The target was 16S rRNA (Guanine(966)-N(2))-methyltransferase RsmD from Oscillospiraceae.

Target sequence: MRIIAGTARGLKLLSLGSLDTRPTLDRVKEPLFSMLMPYLDGADVLDLFAGSGALGLEALSRGASKCTFVDKNPKCRAVIEGNIKKTRFDEKSVVKTEDFARFLNSCAEKFSLVFLDPPYKAGVYKDCLKLLCENNLLRDGAVIVLEADADEKFSENDFLEFSLLKERKYGRVKLYILQKSHLSQ

Starting minibinder sequence: HHYKLNPEERRFTRMLIDILIEILNMLDREEDKNREEGNYEMAEFLEELEQIVQRIIIMLMMMLNQ

All structures and binding outcomes below were predicted from models of the interface, not measured.

## Mutant 1: I21L/L24K

The starting design, the first baseline, received I21L/L24K in helix 1. Binder Ile21 had rested against target Lys85 and Lys86, while Leu24 grazed target Leu14 and Lys86. Computed binding went down sharply, and the baseline stayed. The mutant could not be placed reliably on the target. Repulsion between the new lysine and target Lys86 may have contributed, as may the altered branching at 21.

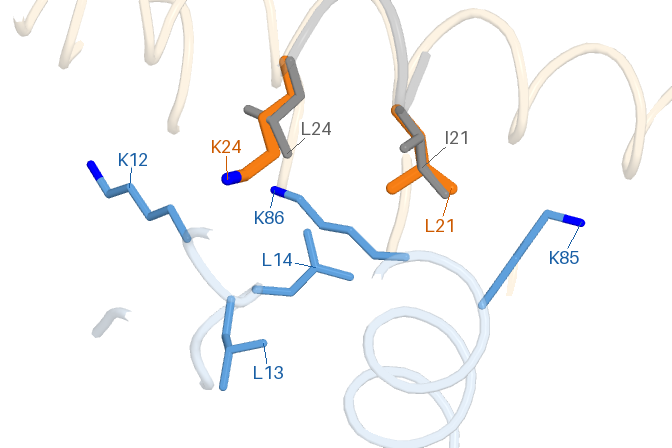
I21L/L24K near target Leu14, Lys85 and Lys86, with old side chains gray, new ones orange and target residues blue. Dashes in these pictures mark polar contacts in a single prediction; the text counts only contacts that most of the models share.

## Mutant 2: Q54F/N65G

Q54F/N65G replaced two polar residues of helix 2. Gln54 had touched target Leu14 and hydrogen-bonded to Ser15, including its backbone. Asn65 had lain against target Arg77 and hydrogen-bonded to Glu81. The mutant was a far poorer predicted binder, with no dependable bound structure. Neither replacement offered side-chain hydrogen bonds, a plausible cost.

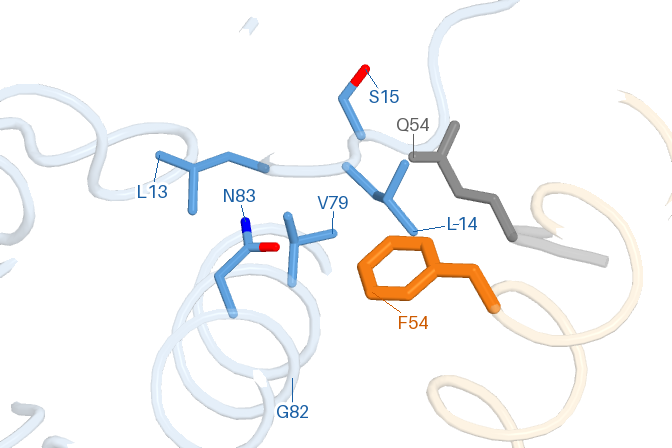
Q54F beside target Leu14, Ser15 and Val79.

## Mutant 3: Q54Y/N65K

Q54Y/N65K changed the same amides, which faced target Leu14/Ser15 and Arg77/Glu81, respectively. This mutant was expected to be a much weaker binder, and its placement was uncertain. Both new residues could donate hydrogen bonds, so polarity without the original geometry was apparently insufficient.

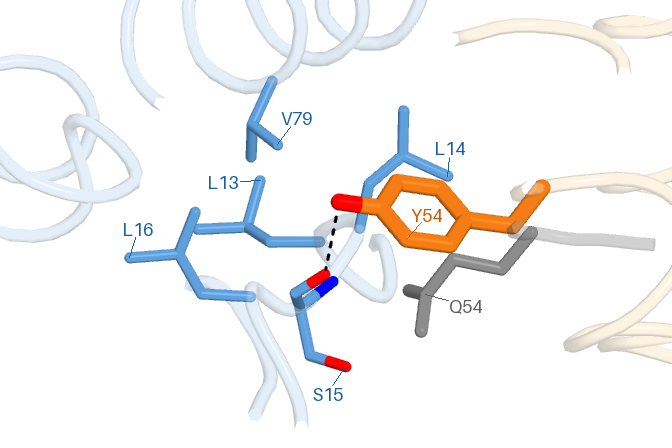
Q54Y beside target Leu14, Ser15 and Leu16.

## Mutant 4: I21D

I21D put a short acid in place of the isoleucine lying against target Lys85 and Lys86. Computed binding fell steeply, and no convincing complex emerged. Although an acid might seem suited to two lysines, this single edit suggested that nonpolar contact with their hydrocarbon stems mattered more.

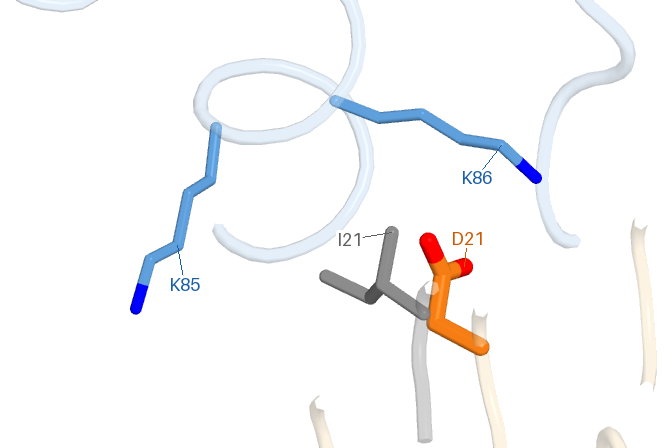
I21D next to target Lys85 and Lys86.

## Mutant 5: D32T/Q54H

D32T/Q54H replaced Asp32, which formed a salt bridge from helix 1 to target Arg2, and Gln54, the partner of target Leu14 and Ser15. The result was a much poorer predicted binder whose orientation remained unresolved. Threonine could not form the salt bridge, and histidine may have fitted Ser15 badly; either could have been responsible.

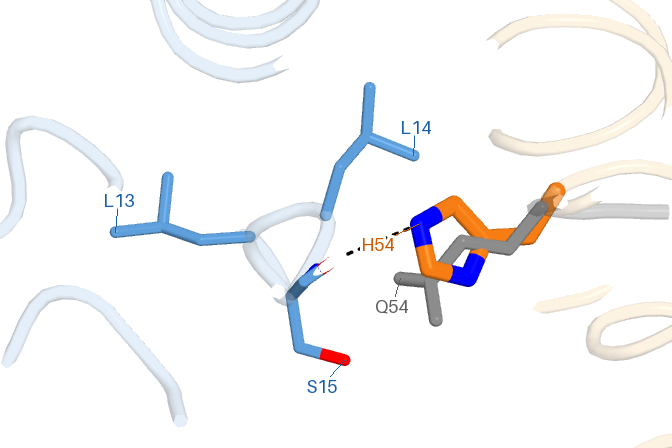
Q54H near target Leu13, Leu14 and Ser15.

## Mutant 6: I21A/N65I

I21A/N65I altered Ile21, which touched target Lys85 and Lys86, and Asn65, which touched target Arg77 and Glu81. Computed binding went down heavily, leaving no trustworthy structure to inspect. Alanine probably offered the lysines too little surface, and isoleucine could not hydrogen-bond to Glu81.

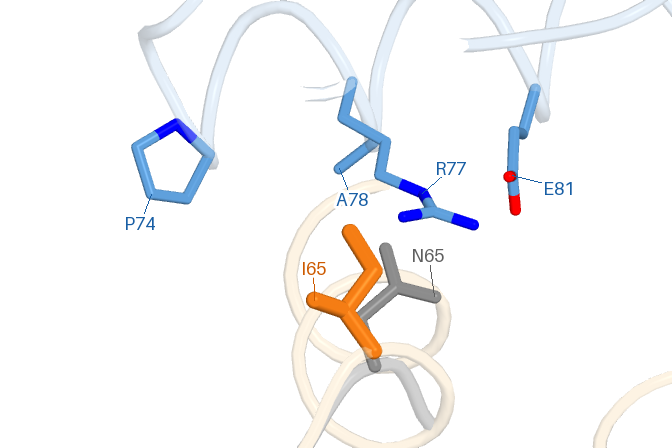
N65I near target Arg77, Ala78 and Glu81.

## Mutant 7: Q54I/N65K

Q54I/N65K exchanged the hydrogen-bonding partners of target Ser15 and Glu81 for a branched hydrocarbon and a long cation. A far weaker binder was expected, and the model did not settle on a binding mode. Lysine might have paired with target Glu81, but it also brought positive charge near Arg77, while isoleucine lacked a polar group for Ser15.

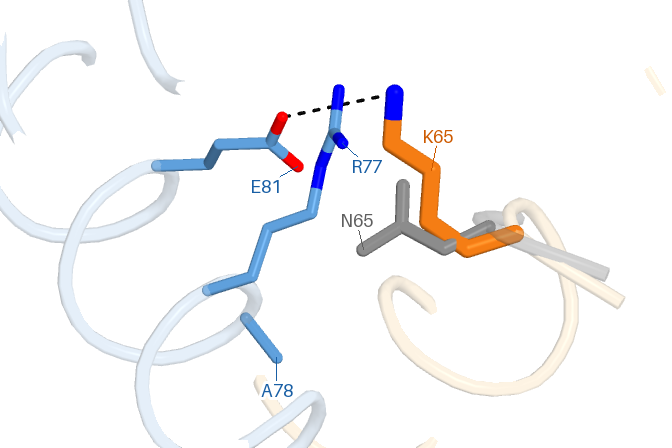
N65K facing target Arg77, Ala78 and Glu81.

## Mutant 8: Q51N/I58M

Q51N/I58M edited helix 2, where Gln51 had no persistent target contact and Ile58 sat against target Lys75 and Val79. Computed binding dropped substantially, and the bound arrangement was unclear. Losing the branched shape at 58 seemed the likelier cause, although asparagine could also have destabilized the helix.

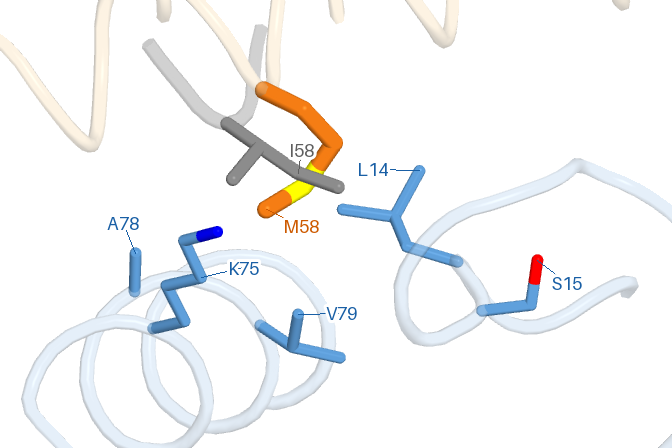
I58M among target Leu14, Lys75, Ala78 and Val79.

## Mutant 9: Q54E/I58L

Q54E/I58L made two conservative edits, to the glutamine at target Leu14 and Ser15 and the isoleucine at target Lys75 and Val79. The mutant was a markedly poorer predicted binder without a reliable placement. Glutamate lacked the amide's hydrogen-bond donor and leucine branched differently, so similar size was apparently not enough at one or both sites.

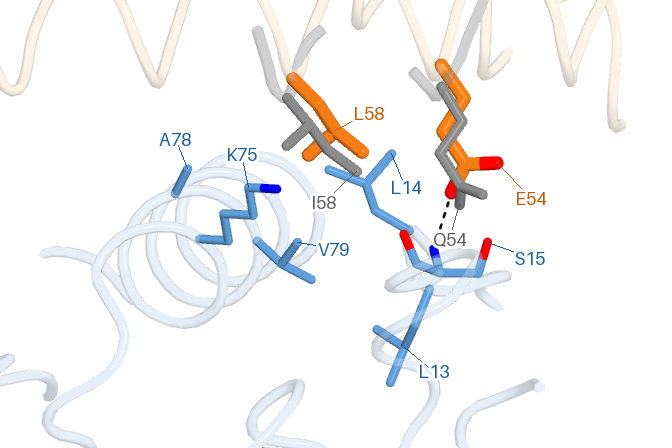
Q54E/I58L near target Leu14, Ser15, Lys75 and Val79.

## Mutant 10: N25Y/I56M

N25Y/I56M replaced Asn25 of helix 1, hydrogen-bonded to target Lys86, and Ile56 of helix 2, which made no lasting target contact. Computed binding went up, and this mutant became the baseline. Tyr25 lay against target Leu11 and Lys86 and hydrogen-bonded to the Lys86 backbone, while Met56 made no regular contact. The ring's added surface probably helped, though the edits were not tested separately.

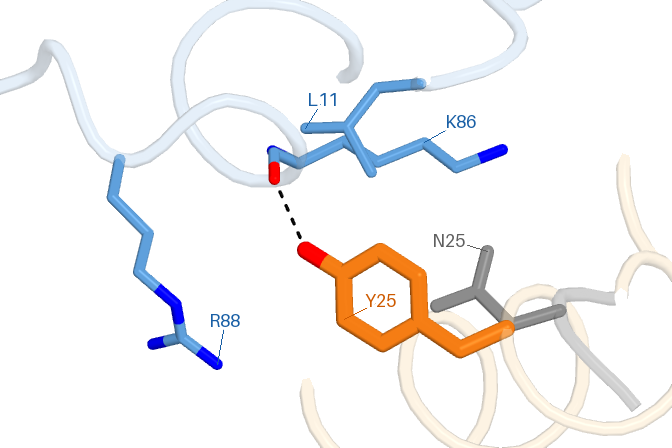
N25Y beside target Leu11, Lys86 and Arg88.

## Mutant 11: D28W/I58V

D28W/I58V changed Asp28 of helix 1, which formed a salt bridge with target Arg2 and touched Lys12, and Ile58, which met target Lys75 and Val79. The mutant was expected to be a much weaker binder, and its complex was too uncertain to interpret. Removing an acid from basic surroundings and shortening the side chain at 58 were both plausible penalties.

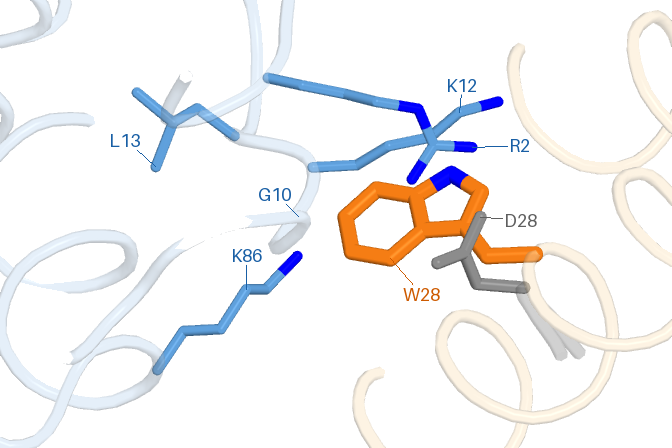
D28W among target Arg2, Lys12 and Lys86.

## Mutant 12: D28E

D28E lengthened the acid beside target Arg2 and Lys12 by one methylene. The mutant was a better predicted binder, and the edit joined N25Y/I56M in the baseline. Glu28 still touched target Lys12, but its salt bridge was to Lys86 instead of Arg2, and binder Tyr25 lost contact with target Leu11. The extra reach presumably allowed a more favorable charge pairing.

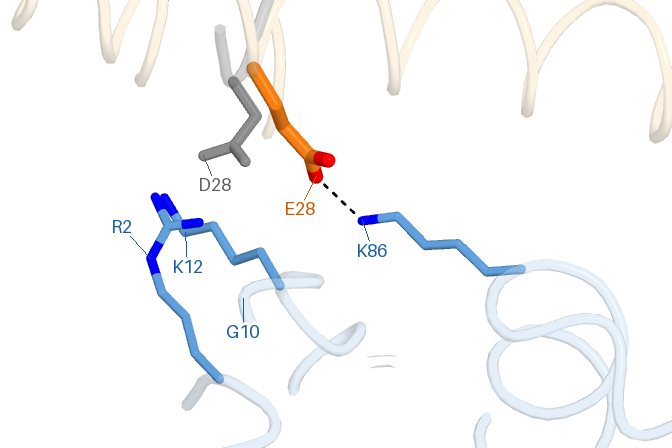
D28E with target Arg2, Lys12 and Lys86.

## Mutant 13: I58A

I58A trimmed the isoleucine that, in this baseline, rested on target Val79. Computed binding went down by a large margin. Ala58 only brushed target Ala78, and new contacts from binder Ile57 to target Leu14 and binder Met62 to target Ala78 did not compensate. This single edit pointed to a need for well-fitted nonpolar bulk against Val79.

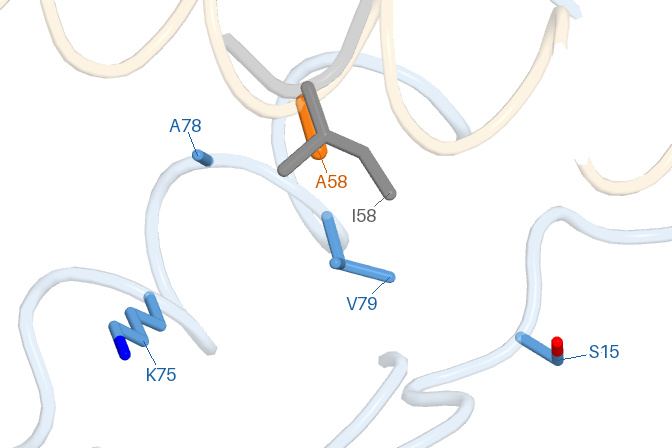
I58A near target Lys75, Ala78 and Val79.

## Mutant 14: Y25L/I58R

Y25L/I58R replaced Tyr25, which touched target Lys86 and hydrogen-bonded to its backbone, and Ile58, the contact for target Val79. A considerably weaker binder was expected. Leu25 still touched Lys86 but lost the hydrogen bond. Arg58 met Val79 and hydrogen-bonded to the target Ser15 backbone, and binder Ile57 reached target Leu14. These gains may have been outweighed by the lost tyrosine or by charge at a nonpolar site.

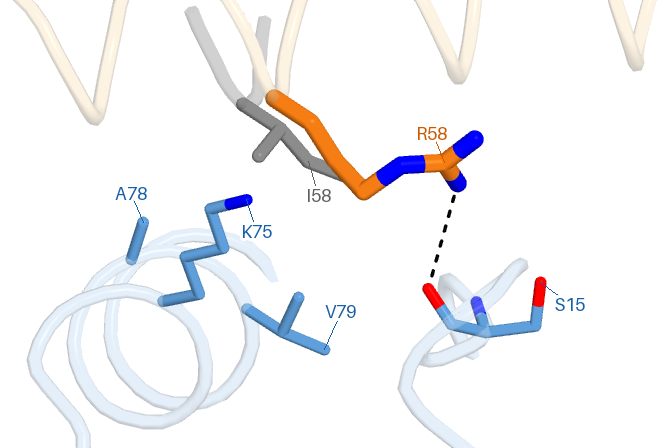
I58R near target Ser15, Lys75 and Val79.

## Mutant 15: E50V/M61A

E50V/M61A altered helix 2, where Glu50 formed a salt bridge with target Lys12 and Met61 covered target Ala78, Glu81 and Lys85. The mutant was a far poorer predicted binder. Val50 had no stable contact, Ala61 reached only Ala78, and binder Gln54 lost its hydrogen bond to the target Ser15 backbone. Both the missing charge pair and the reduced packing probably contributed.

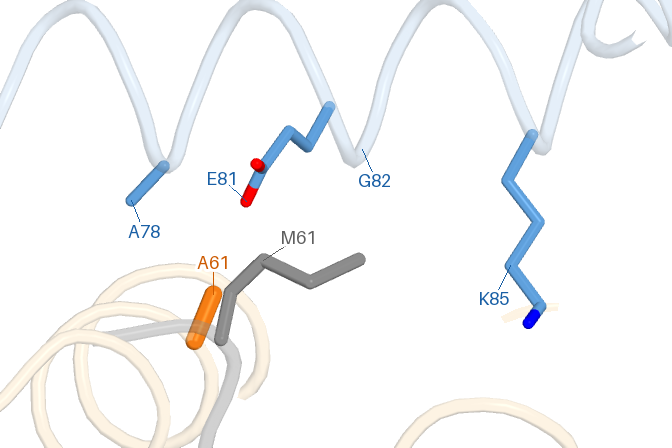
M61A opposite target Ala78, Glu81 and Lys85.

## Mutant 16: L24W/M61F

L24W/M61F introduced aromatics at Leu24, which touched target Lys86, and Met61, which touched target Ala78, Glu81 and Lys85. Computed binding went up, and both edits entered the baseline. Trp24 spanned target Lys12, Leu13, Leu14 and Lys86, while Phe61 kept the methionine's contacts and added Gly82, whose lack of a side chain likely left room for a ring.

Elsewhere, binder Tyr25 regained target Leu11, Glu28 hydrogen-bonded to the target Lys12 backbone, and Ile58 reached target Leu14. Binder Ile17 lost target Lys85, and Gln54 lost its bond to the target Ser15 backbone. Broader packing probably outweighed these losses, but neither ring could be credited alone.

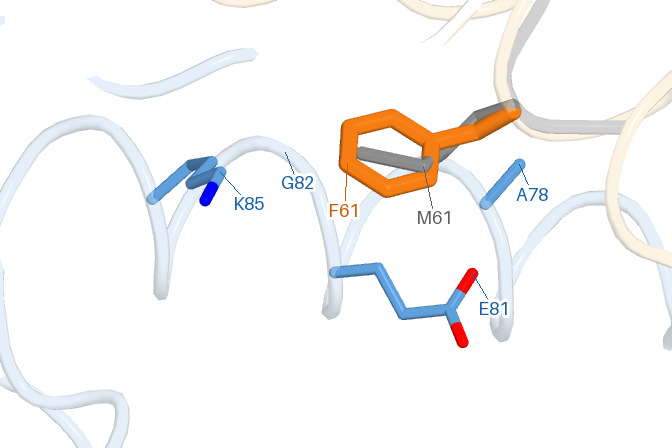
M61F against target Ala78, Glu81, Gly82 and Lys85.

## Mutant 17: E28T/Q54I

E28T/Q54I replaced Glu28, which touched target Lys12, hydrogen-bonded to its backbone and paired with Lys86, and Gln54, which now touched only target Leu14. Computed binding declined sharply, with no credible bound model. Threonine lacked glutamate's charge and reach, a likely penalty, while the share of isoleucine was unknown.

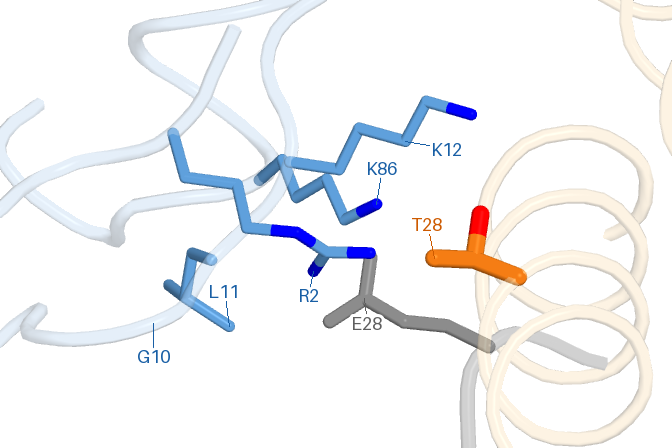
E28T among target Arg2, Lys12 and Lys86.

## Mutant 18: Q54I/N65W

Q54I/N65W changed Gln54, against target Leu14, and Asn65, which lay on target Arg77 and hydrogen-bonded to both Arg77 and Glu81. The mutant was expected to be a much weaker binder and could not be positioned with confidence. Tryptophan probably could not reproduce the small amide's bonds. The baseline contacts did not explain why isoleucine would be unsuitable at 54.

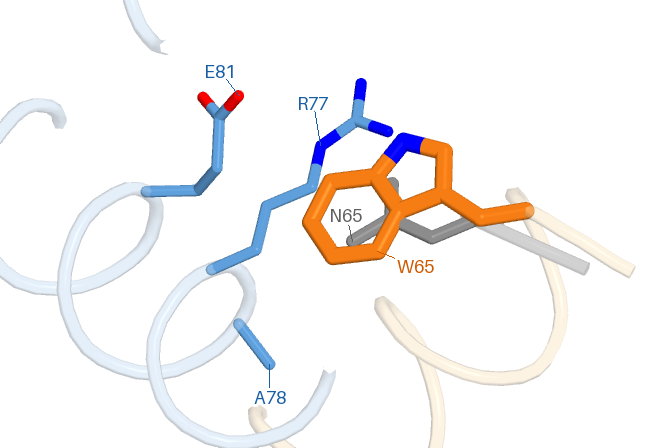
N65W near target Arg77, Ala78 and Glu81.

## Final design and target preferences

The best design was mutant 16, carrying L24W/N25Y/D28E/I56M/M61F. It was a far better predicted binder than the starting design, with a confidently modelled interface.

Final sequence: HHYKLNPEERRFTRMLIDILIEIWYMLEREEDKNREEGNYEMAEFLEELEQIVQRMIIMLFMMLNQ

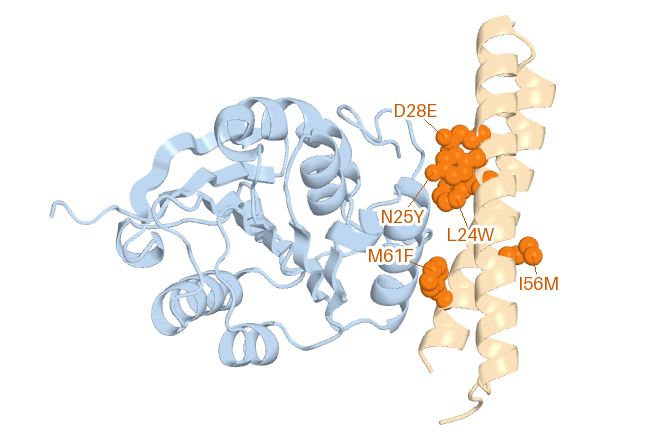
The final complex, with the target pale blue, the binder pale orange and side chains that differ from the start as orange spheres.

The predictions favored nonpolar packing accompanied by acids facing the target's basic residues. Single edits supported keeping binder Ile21 against target Lys85 and Lys86, and Ile58 against target Val79. Aromatics, each introduced with another edit, were favored at 24 along target Lys12 to Leu14, at 25 beside Leu11 and Lys86, and at 61 over Ala78 and Gly82.

At binder position 28, glutamate was preferred to aspartate and paired with target Lys86. Further salt bridges joined binder Asp18 to target Lys85, Glu22 to Arg88, Glu31 and Glu50 to Lys12, and Asp32 to Arg2, though none was tested alone. Binder Gln54, at target Leu14, and Asn65, at target Arg77 and Glu81, appeared best retained: every mutant changing either was a far poorer predicted binder, although each carried two edits.

The predictions argued against an acid at 21, shrinking 58 or 61, and removing the acids at 28, 32 or 50, with only I21D and I58A isolated among these changes. Even close substitutes for Ile21 and Ile58 appeared only in weaker predicted binders, suggesting that this target favored a particular shape as well as hydrophobicity.